Residue replacements in a minibinder against a small secreted fungal protein

The target, a small secreted protein from Sordariomycetes (possibly one domain of it): MVYLTSYSGICLAALLITAQAQEHLNITALTGRDNISVLECWQFVNPFIMLTTPGRIGTQSLQLPSPANASYDIIPSHFDGVLHNAPRRQFVWWISGQVHFTLPNATDEAWIYGGKNGLIFAEDTADVSEWGHGTAFPSDEETVALTMPTVDGVVPEHTVLHNGACGPQELSD

The starting 75-residue binder: GLTIEELIDILENSRLDQEQAYDAIMELLEKLEGRFERRMRDDDDDRDDDRERAENKRARKVISKNADKYGITLY

The predicted pose of the binder on its target:
């Protein structure tokens, strides 16, 4: 649908103007710097867009890189892992429960709680990180995650807002 | 126990089931954890560790490849 304003010139769909209204997804990322795993807070370059198709009006949407072989994982309570790398460049959505990320030599940490702010990207593969990262699951409940490697290891286009995990100021309520 | 090189050889050259692959991957991860802990205790040693770094990198790549191959998720 073309949204017409009777202004001179070609009327463009209101989508162009409203699609530039400009929330961006921010997520915590695990990545490599100087051959060691670090945490960063990423802001995706592409903003959410407002959908205008019938039945979807008012929905905000962001296209993510295409996922490859995904897994749905149920992790026992109090599982305590060893240092390991992300095996592939991948989204992990922590659906419920919680995970404590630690870095080698206690250089940083993050708590990720399941729910809408539970999406992270992990790319600290063996090529860029000698030791990987640690995870712990101290909840009395199981933790549930969806792991989604990206096709061809595509990394979402982002800027780095700061070192360390995203905090409340970057995450949605 | 097996050495890192022996564990890599098992993962690359043997026919394993998922449980055997998991056990080999976990043993390899535990040995790398031990190297990490030793590295942190001896952090004033600036000797050329390029051979150890190369072995660690190869071991971690073998872990990632075999975790994928056998459908093993690491946490």
């Amino acid at each position: 649908m073309v949204y017409l304003t009777s202004y001179s010139g070609i009327c463009l769909a209101a989508l162009l103007i409203t699609a530039q209204a400009q929330e961006h997804l921010n997520i915590t990322a695990l990545t490599g710097r100087d051959n060691i795993s670090v945490l960063e807070c990423w802001q995706f370059v592409n903003p959410f867009i407002m959908l205008t198709t019938p039945g979807r009006i008012g929905t905000q949407s962001l296209q993510l890189p295409s996922p490859a072989n995904a897994s749905y994982d149920i992790i026992p309570s109090h599982f305590d892992g060893v240092l390991h790398n992300a095996p592939r460049r991948q989204f992990v959505w922590w659906i419920s429960g919680q995970v404590h990320f630690t870095l080698p030599n206690a250089t940083d940490e993050a708590w990720i709680y399941g729910g809408k702010n539970g999406l992270i990207f992990a790319e600290d593969t063996a090529d860029v990180s000698e030791w990987g990262h640690g995870t712990a699951f101290p909840s009395d409940e199981e933790t549930v995650a969806l792991t989604m490697p990206t096709v061809d290891g595509v990394v979402p286009e982002h800027t780095v807002l700061h070192n360390g995990a995203c905090g409340p100021q970057e995450l949605s309520d | 126990g097996l050495t890192i090189e022996e564990l890599i050889d098992i993962l690359e050259n043997s026919r394993l089931d998922q449980e055997q692959a998991y056990d080999a991957i976990m043993e390899l991860l535990e040995k790398l954890e031990g190297r990490f802990e030793r590295r942190m205790r001896d952090d004033d040693d600036d000797r050329d560790d390029d051979r150890e770094r190369a072995e660690n990198k190869r071991a971690r790549k073998v872990i990632s490849k075999n975790a994928d191959k056998y459908g093993i998720t690491l946490y």

The site combined target loops, around Val82 to Arg88, Pro104 and Ala126 to Trp131, with strand residues such as Asp73, Ile75 and Trp94. The binder faced it with its second and third helices and its C-terminal tail. Every structure and binding effect described here was a computational prediction, and none was measured.

Trial 1 made L29W, R39L, R53H and R60L, and the predicted effect was strongly negative. No reliable bound arrangement emerged. In the starting binder, Leu29 had rested on target Val82 and His84, Arg39 and Arg53 had paired with target Glu130, and Arg60 had hydrogen-bonded to the target backbone. Removing so many polar links while enlarging position 29 may have been too much at once.

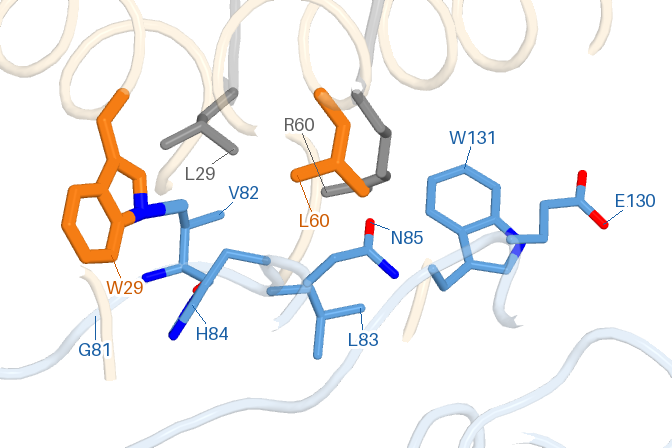
R60L and L29W near target Val82, His84, Glu130 and Trp131, with old side chains gray, new ones orange and target residues blue. Only one of the repeated predictions is pictured each time, with dashes for its possible hydrogen bonds; a bond that most other predictions lack is treated as absent in the text.

Trial 2 combined K57I, D68R and L74Q, which the calculation heavily disfavored. Binder Asp68 had formed a salt bridge with target Arg88, whereas Arg68 put two positive charges close together, a plausible penalty. Ile57 lost the lysine's contact with target Asp127, and Gln74 lay against target Pro87, giving up the leucine's packing and backbone hydrogen bond at target His84.

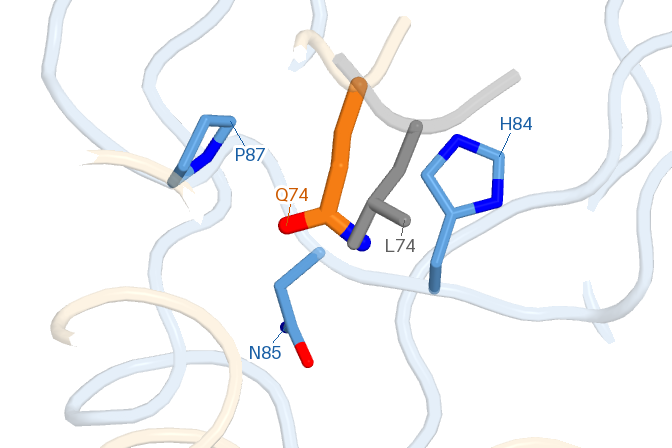
L74Q beside target His84, Asn85 and Pro87.

With M26I, E33D, M40I and K57H in trial 3, predicted affinity decreased sharply. Binder Glu33 had hydrogen-bonded to the backbone of target Leu83. Aspartate, one carbon shorter, apparently could not reach it and only touched target Val82. Ile40 lost contact with target Asn105, His57 merely grazed target Asp127, and Ile26 made no lasting contact.

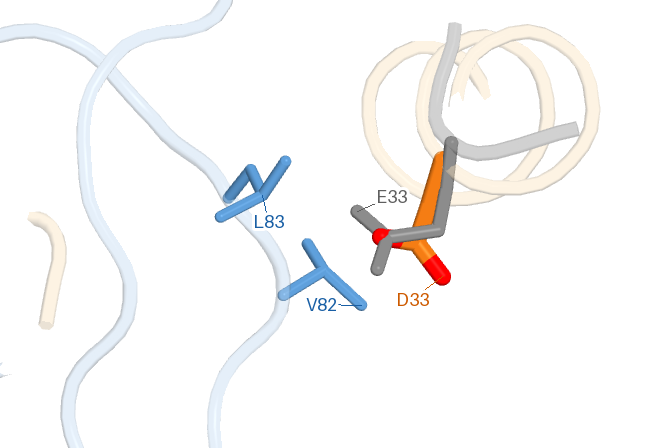
E33D beside target Val82 and Leu83.

Trial 4 introduced T73S and Y75F, and the binder was predicted to bind better. Binder Thr73 had simply leaned on target Asp73, while Ser73 hydrogen-bonded to both it and target Ser71. Phe75 gave up the tyrosine's hydrogen bonds but kept its packing on target Asp73, Ile75, Phe79, Trp94 and Phe137. A plain ring may have suited this largely hydrophobic pocket, although the two replacements were not tested separately. Both were carried forward in the best design so far.

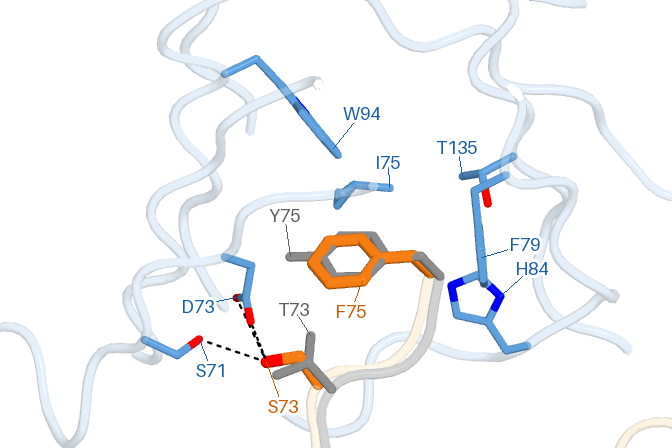
Y75F and T73S with target Ser71, Asp73, Ile75, Phe79 and Trp94.

In trial 5, F36L, R60Y and K61I were expected to hurt considerably. Binder Phe36 had spanned target Leu83, Pro104 and Trp131, but the smaller leucine reached only Trp131. Tyr60 lay against target Glu130 and Trp131 without the arginine's hydrogen bonds to their backbone, and Ile61 could not replace the lysine's salt bridge to target Asp127. Hydrophobic coverage and polar contacts were thus lost together.

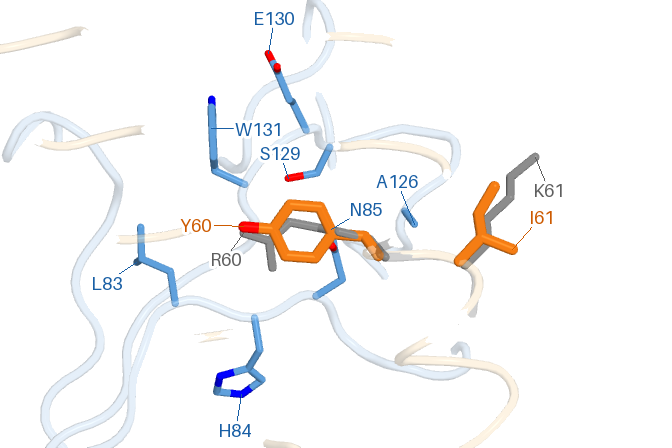
R60Y and K61I near target Ala126, Glu130 and Trp131.

Trial 6 tried F36R, N56P and F75Y, for a large decrease in predicted affinity. Binder Arg36 found a hydrogen bond to target Asn105 but left Pro104 and brought charge to a nonpolar patch. Pro56 lost the asparagine's contacts with target Glu130 and Trp131, and proline tends to disrupt a helix. Tyr75 regained its hydrogen bond to target Asp73 but no longer touched target Phe79 or Phe137.

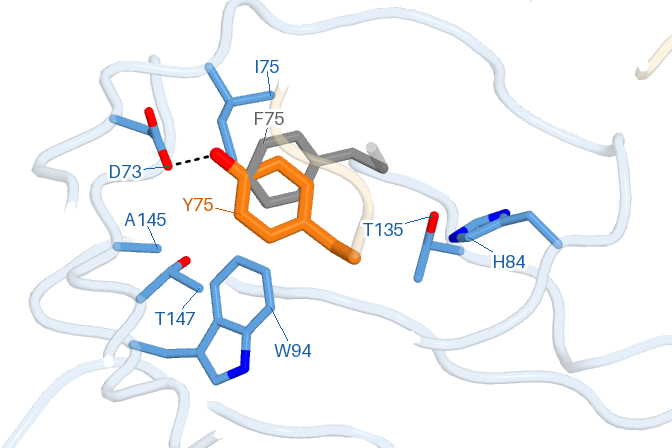
F75Y among target Asp73, Ile75, His84 and Trp94.

The calculation disfavored L29F, R53H, K61M and D68P in trial 7. Binder Phe29 touched the same target residues as the leucine, Val82 and His84, and His53 added a hydrogen bond to target Glu130. The likelier costs lay elsewhere: Met61 traded the salt bridge with target Asp127 for contact with Ala126, and Pro68 lost target Arg88 altogether while placing another proline in a helix.

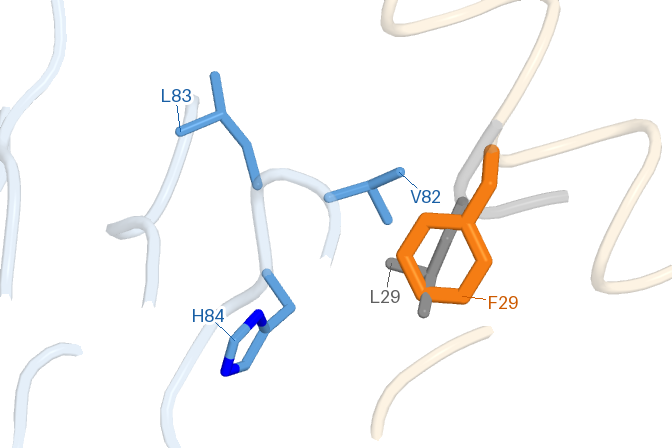
L29F against target Val82, Leu83 and His84.

Trial 8 paired L32K with F36M, and the predicted effect was negative. Binder Leu32 had only brushed target Trp131, and Lys32 now hydrogen-bonded to the backbone of target Glu130, while binder Arg60 lost its own bond there. Met36 kept all the phenylalanine's partners, so the contacts did not clearly explain the result. A flexible chain may have filled that patch less well than a flat ring.

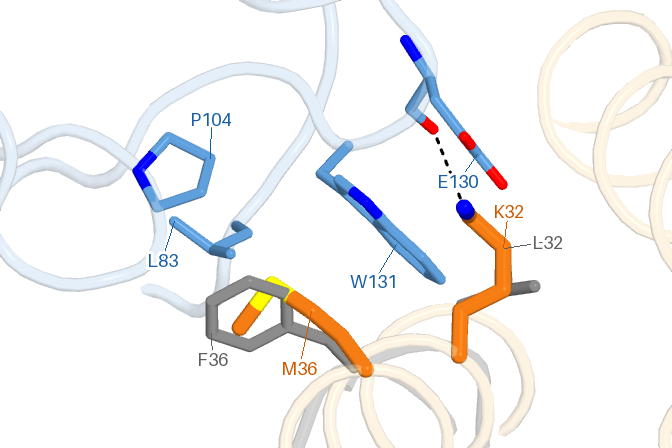
F36M and L32K with target Leu83, Pro104, Glu130 and Trp131.

After L32F, R60M and F75R in trial 9, the binder was predicted to bind much worse. Binder Phe32 gained packing on target Leu83 and Trp131, but Met60 left Trp131 for target His84, Asn85 and Ala126, without the arginine's hydrogen bonds. Arg75 formed a salt bridge with target Asp73 yet lost target Trp94 and Phe137. An ion pair was probably poor compensation for leaving those aromatic surfaces.

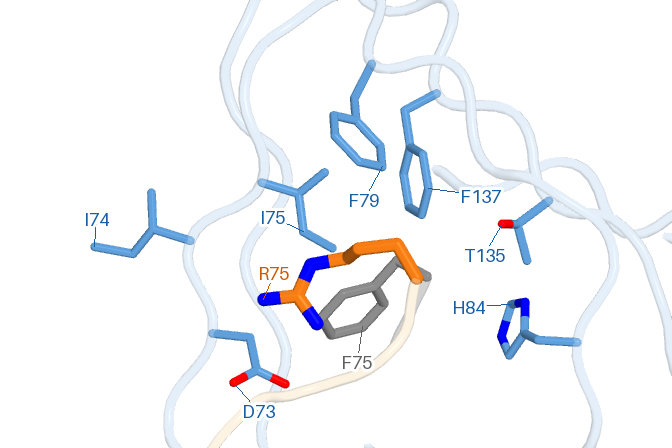
F75R near target Asp73, Ile75, Phe79 and Phe137.

Trial 10 made two conservative replacements, L29I and K61R, and predicted affinity decreased. Binder Arg61 preserved the salt bridge to target Asp127 and added contact with Ala126. Ile29, which branches closer to the backbone than leucine, kept target Val82 but lost His84, and binder Phe75 came away from target Trp94. The lost packing seemed the more likely cause.

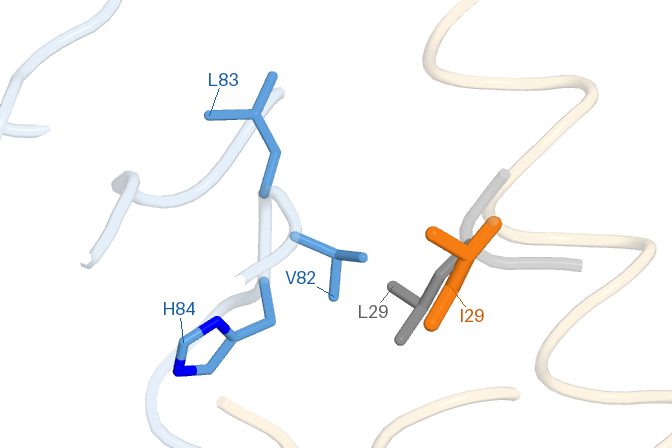
L29I beside target Val82, Leu83 and His84.

F36A, M40L and S64M, in trial 11, were strongly disfavored by the calculation. The binder could not be placed on the target with any certainty, leaving no new contacts to read. Alanine removed the ring that had covered target Leu83, Pro104 and Trp131, and methionine may have been too bulky where binder Ser64 had sat against target Pro87. Binder Met40 had been only marginally in touch with target Asn105.

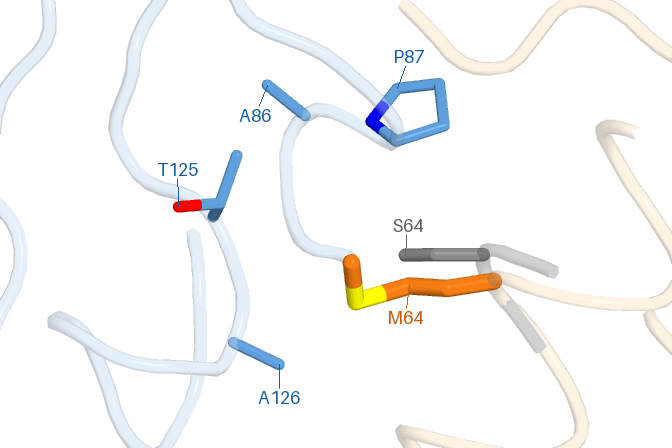
S64M near target Ala86, Pro87, Thr125 and Ala126.

Trial 12 used R60K and F75I, with a strongly negative predicted effect. Binder Lys60 retained the positive charge and a hydrogen bond to the backbone of target Glu130, but lost target Trp131, as did binder Asn56. In the pocket, the isoleucine reached target Asp73 and Trp94 but no longer target Ile75, Phe79 or Phe137. Keeping charge and hydrophobicity was apparently insufficient without the shapes of the original side chains.

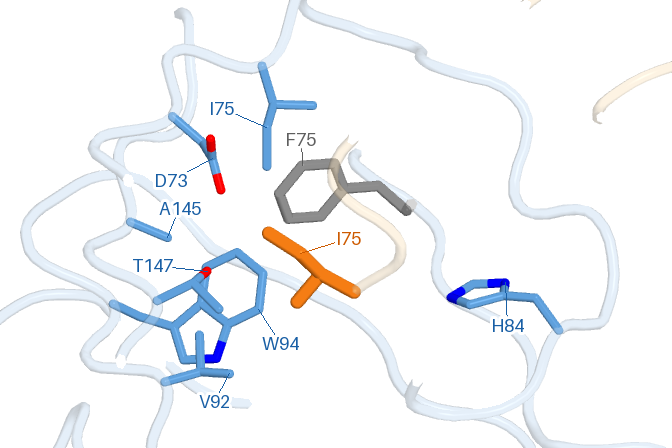
F75I among target Asp73, Ile75, Val92 and Trp94.

For K57Q, R60W and F75W in trial 13, predicted affinity decreased steeply. Binder Trp75 kept the phenylalanine's partners and hydrogen-bonded to target Asp73, while Trp60 spread over target His84, Asn85, Ala126 and Trp131. Gln57 swapped target Asp127 for the backbone of Ala126. Meanwhile, binder Lys61 lost its salt bridge and binder Leu74 left target His84. The larger rings may have displaced their neighbors, but the contacts alone did not account for so large a drop.

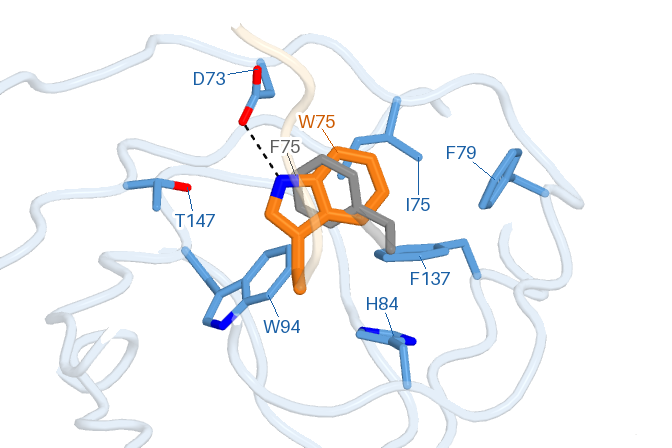
F75W with target Asp73, Ile75, Phe79, Trp94 and Phe137.

Trial 14 brought S14R, R53K, R60F and D68V, and the calculation favored them. Binder Phe60 kept the packing on target Trp131 without the arginine's hydrogen bonds, and Val68 stayed against target Arg88 without a salt bridge. Lys53 hardly reached target Glu130, and position 14 remained off the interface. In the tail, binder Leu74 gained contact with target Pro87 and a backbone hydrogen bond to Gln90, and Phe75 one to target His133. Those tail contacts had also appeared in disfavored designs, so they could not explain the gain alone. Phenylalanine may have fitted beside Trp131 particularly well, though its effect was not isolated. All four replacements entered the best design so far.

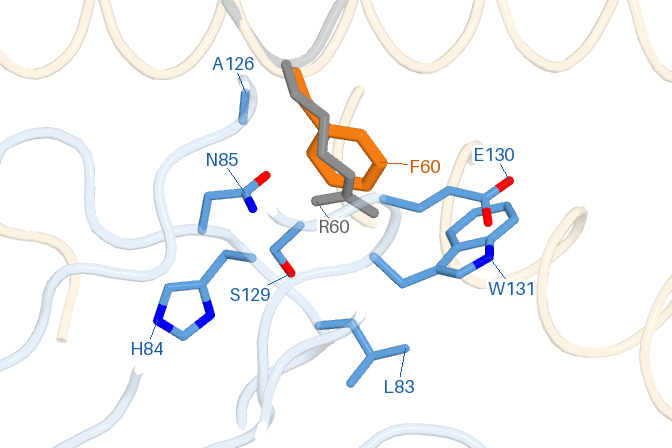
R60F near target Leu83, His84, Glu130 and Trp131.

In trial 15, E33L, K61I and F75L were expected to hurt badly. Binder Leu33 lay on target Val82 and Leu83 but could not make the glutamate's hydrogen bond to the target backbone. Ile61 lost target Asp127. Leu75 picked up target Val92 but dropped Phe137, suggesting again that an aliphatic side chain filled this pocket differently from a ring.

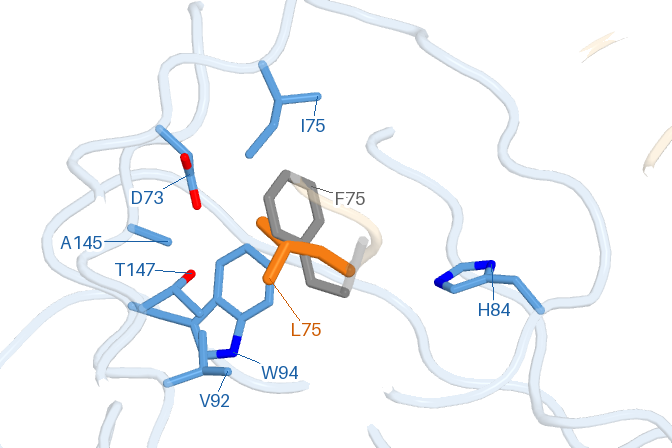
F75L among target Asp73, Ile75, Val92 and Trp94.

Trial 16 tested E30L and E33R, and predicted affinity was essentially unchanged. Binder Leu30 made firmer contact with target Val82, and Arg33 exchanged the hydrogen bond to target Leu83 for a salt bridge with target Asp80. Packing on target Trp131 grew, while the tail lost its bonds to target Gln90 and His133. Gains and losses may have canceled, and neither replacement was kept.

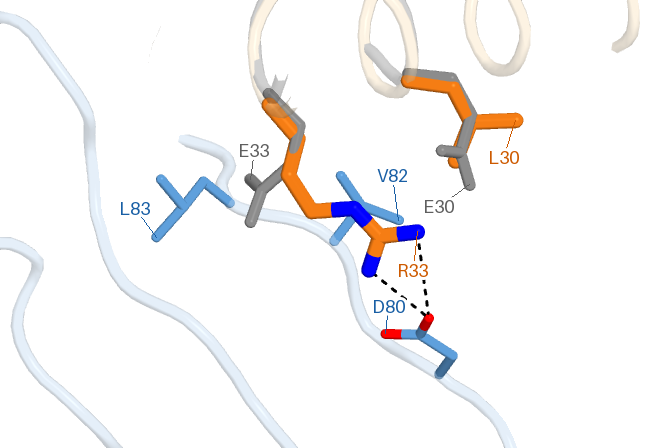
E33R and E30L with target Asp80, Val82 and Leu83.

With Y22N, E33Q and K53Y in trial 17, predicted affinity increased. Binder Gln33 kept the glutamate's contact with target Val82 and its hydrogen bond to the Leu83 backbone, offering the same reach without a negative charge. Tyr53 packed against target Glu130, which the lysine had only skimmed, and hydrogen-bonded to target Asn35. That added contact was a plausible contributor. Position 22 made no lasting target contact before or after. All three were carried forward.

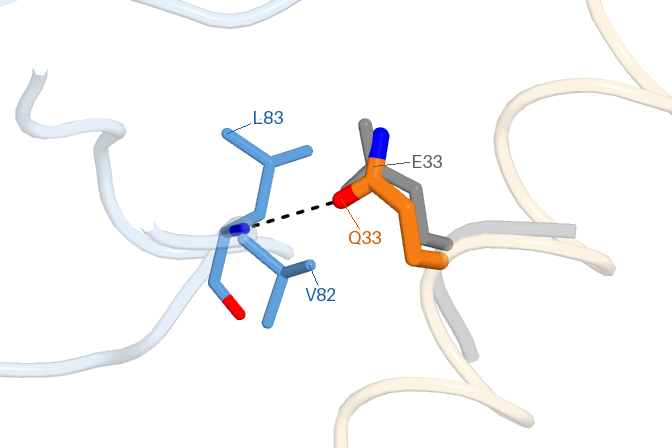
E33Q beside target Val82 and Leu83.

Trial 18 combined L29H, L32Q, F36R and V68I, and the binder was predicted to bind far worse. No dependable complex was obtained. Three replacements put polar groups where hydrophobic side chains had faced target Val82, His84, Leu83, Pro104 and Trp131, which probably mattered more than the extra carbon of binder Ile68 near target Arg88.

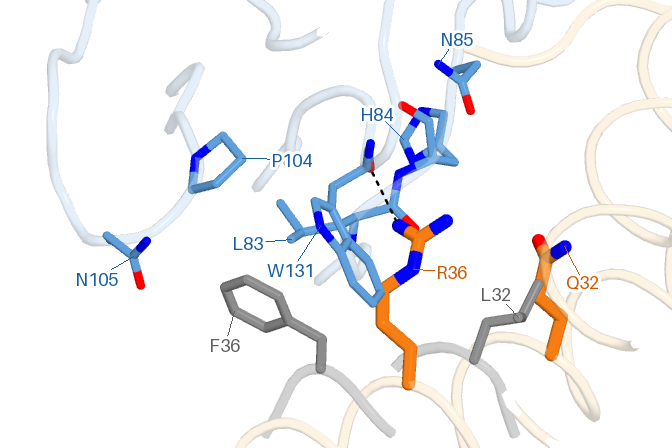
F36R and L32Q near target Leu83, Pro104, Asn105 and Trp131.

The best design overall came from trial 17. It carried S14R, Y22N, E33Q, R53Y, R60F, D68V, T73S and Y75F relative to the start, and was predicted to bind far better, with a confidently modelled interface.

Its sequence: GLTIEELIDILENRRLDQEQANDAIMELLEKLQGRFERRMRDDDDDRDDDREYAENKRAFKVISKNAVKYGISLF

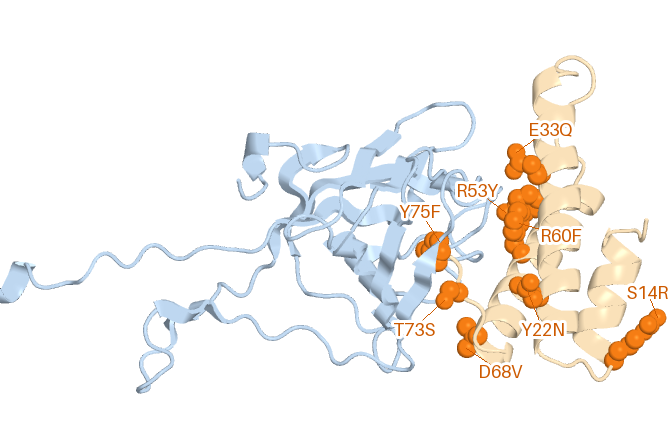
The final complex, with the target pale blue, the binder pale orange and side chains that differ from the start as orange spheres.

Since replacements always came in groups, the preferences at single positions remained inferences. The predictions favored phenylalanine at three binder positions: 36 across target Leu83, Pro104 and Trp131, 60 against Trp131, and 75 in the pocket formed by target Asp73, Ile75, Trp94 and Phe137. Even tyrosine or tryptophan at 60 or 75 appeared only in disfavored designs. Binder position 29 did best as leucine on target Val82 and His84, and the best design retained Leu74 against target Pro87.

Around this core, the predictions favored a long polar side chain at binder position 33, with glutamine reaching the target Leu83 backbone, plus Tyr53 toward target Asn35 and Glu130, and Ser73 toward target Ser71 and Asp73. Binder Arg39 stayed paired with target Glu130, Lys61 beside target Asp127 and a small Ser64 against target Pro87, while valine served at 68 without a salt bridge. The changes to avoid, by these calculations, were shrinking or charging binder positions 36 and 75, shortening 33, putting proline in the contacting helix, and setting a positive charge against target Arg88.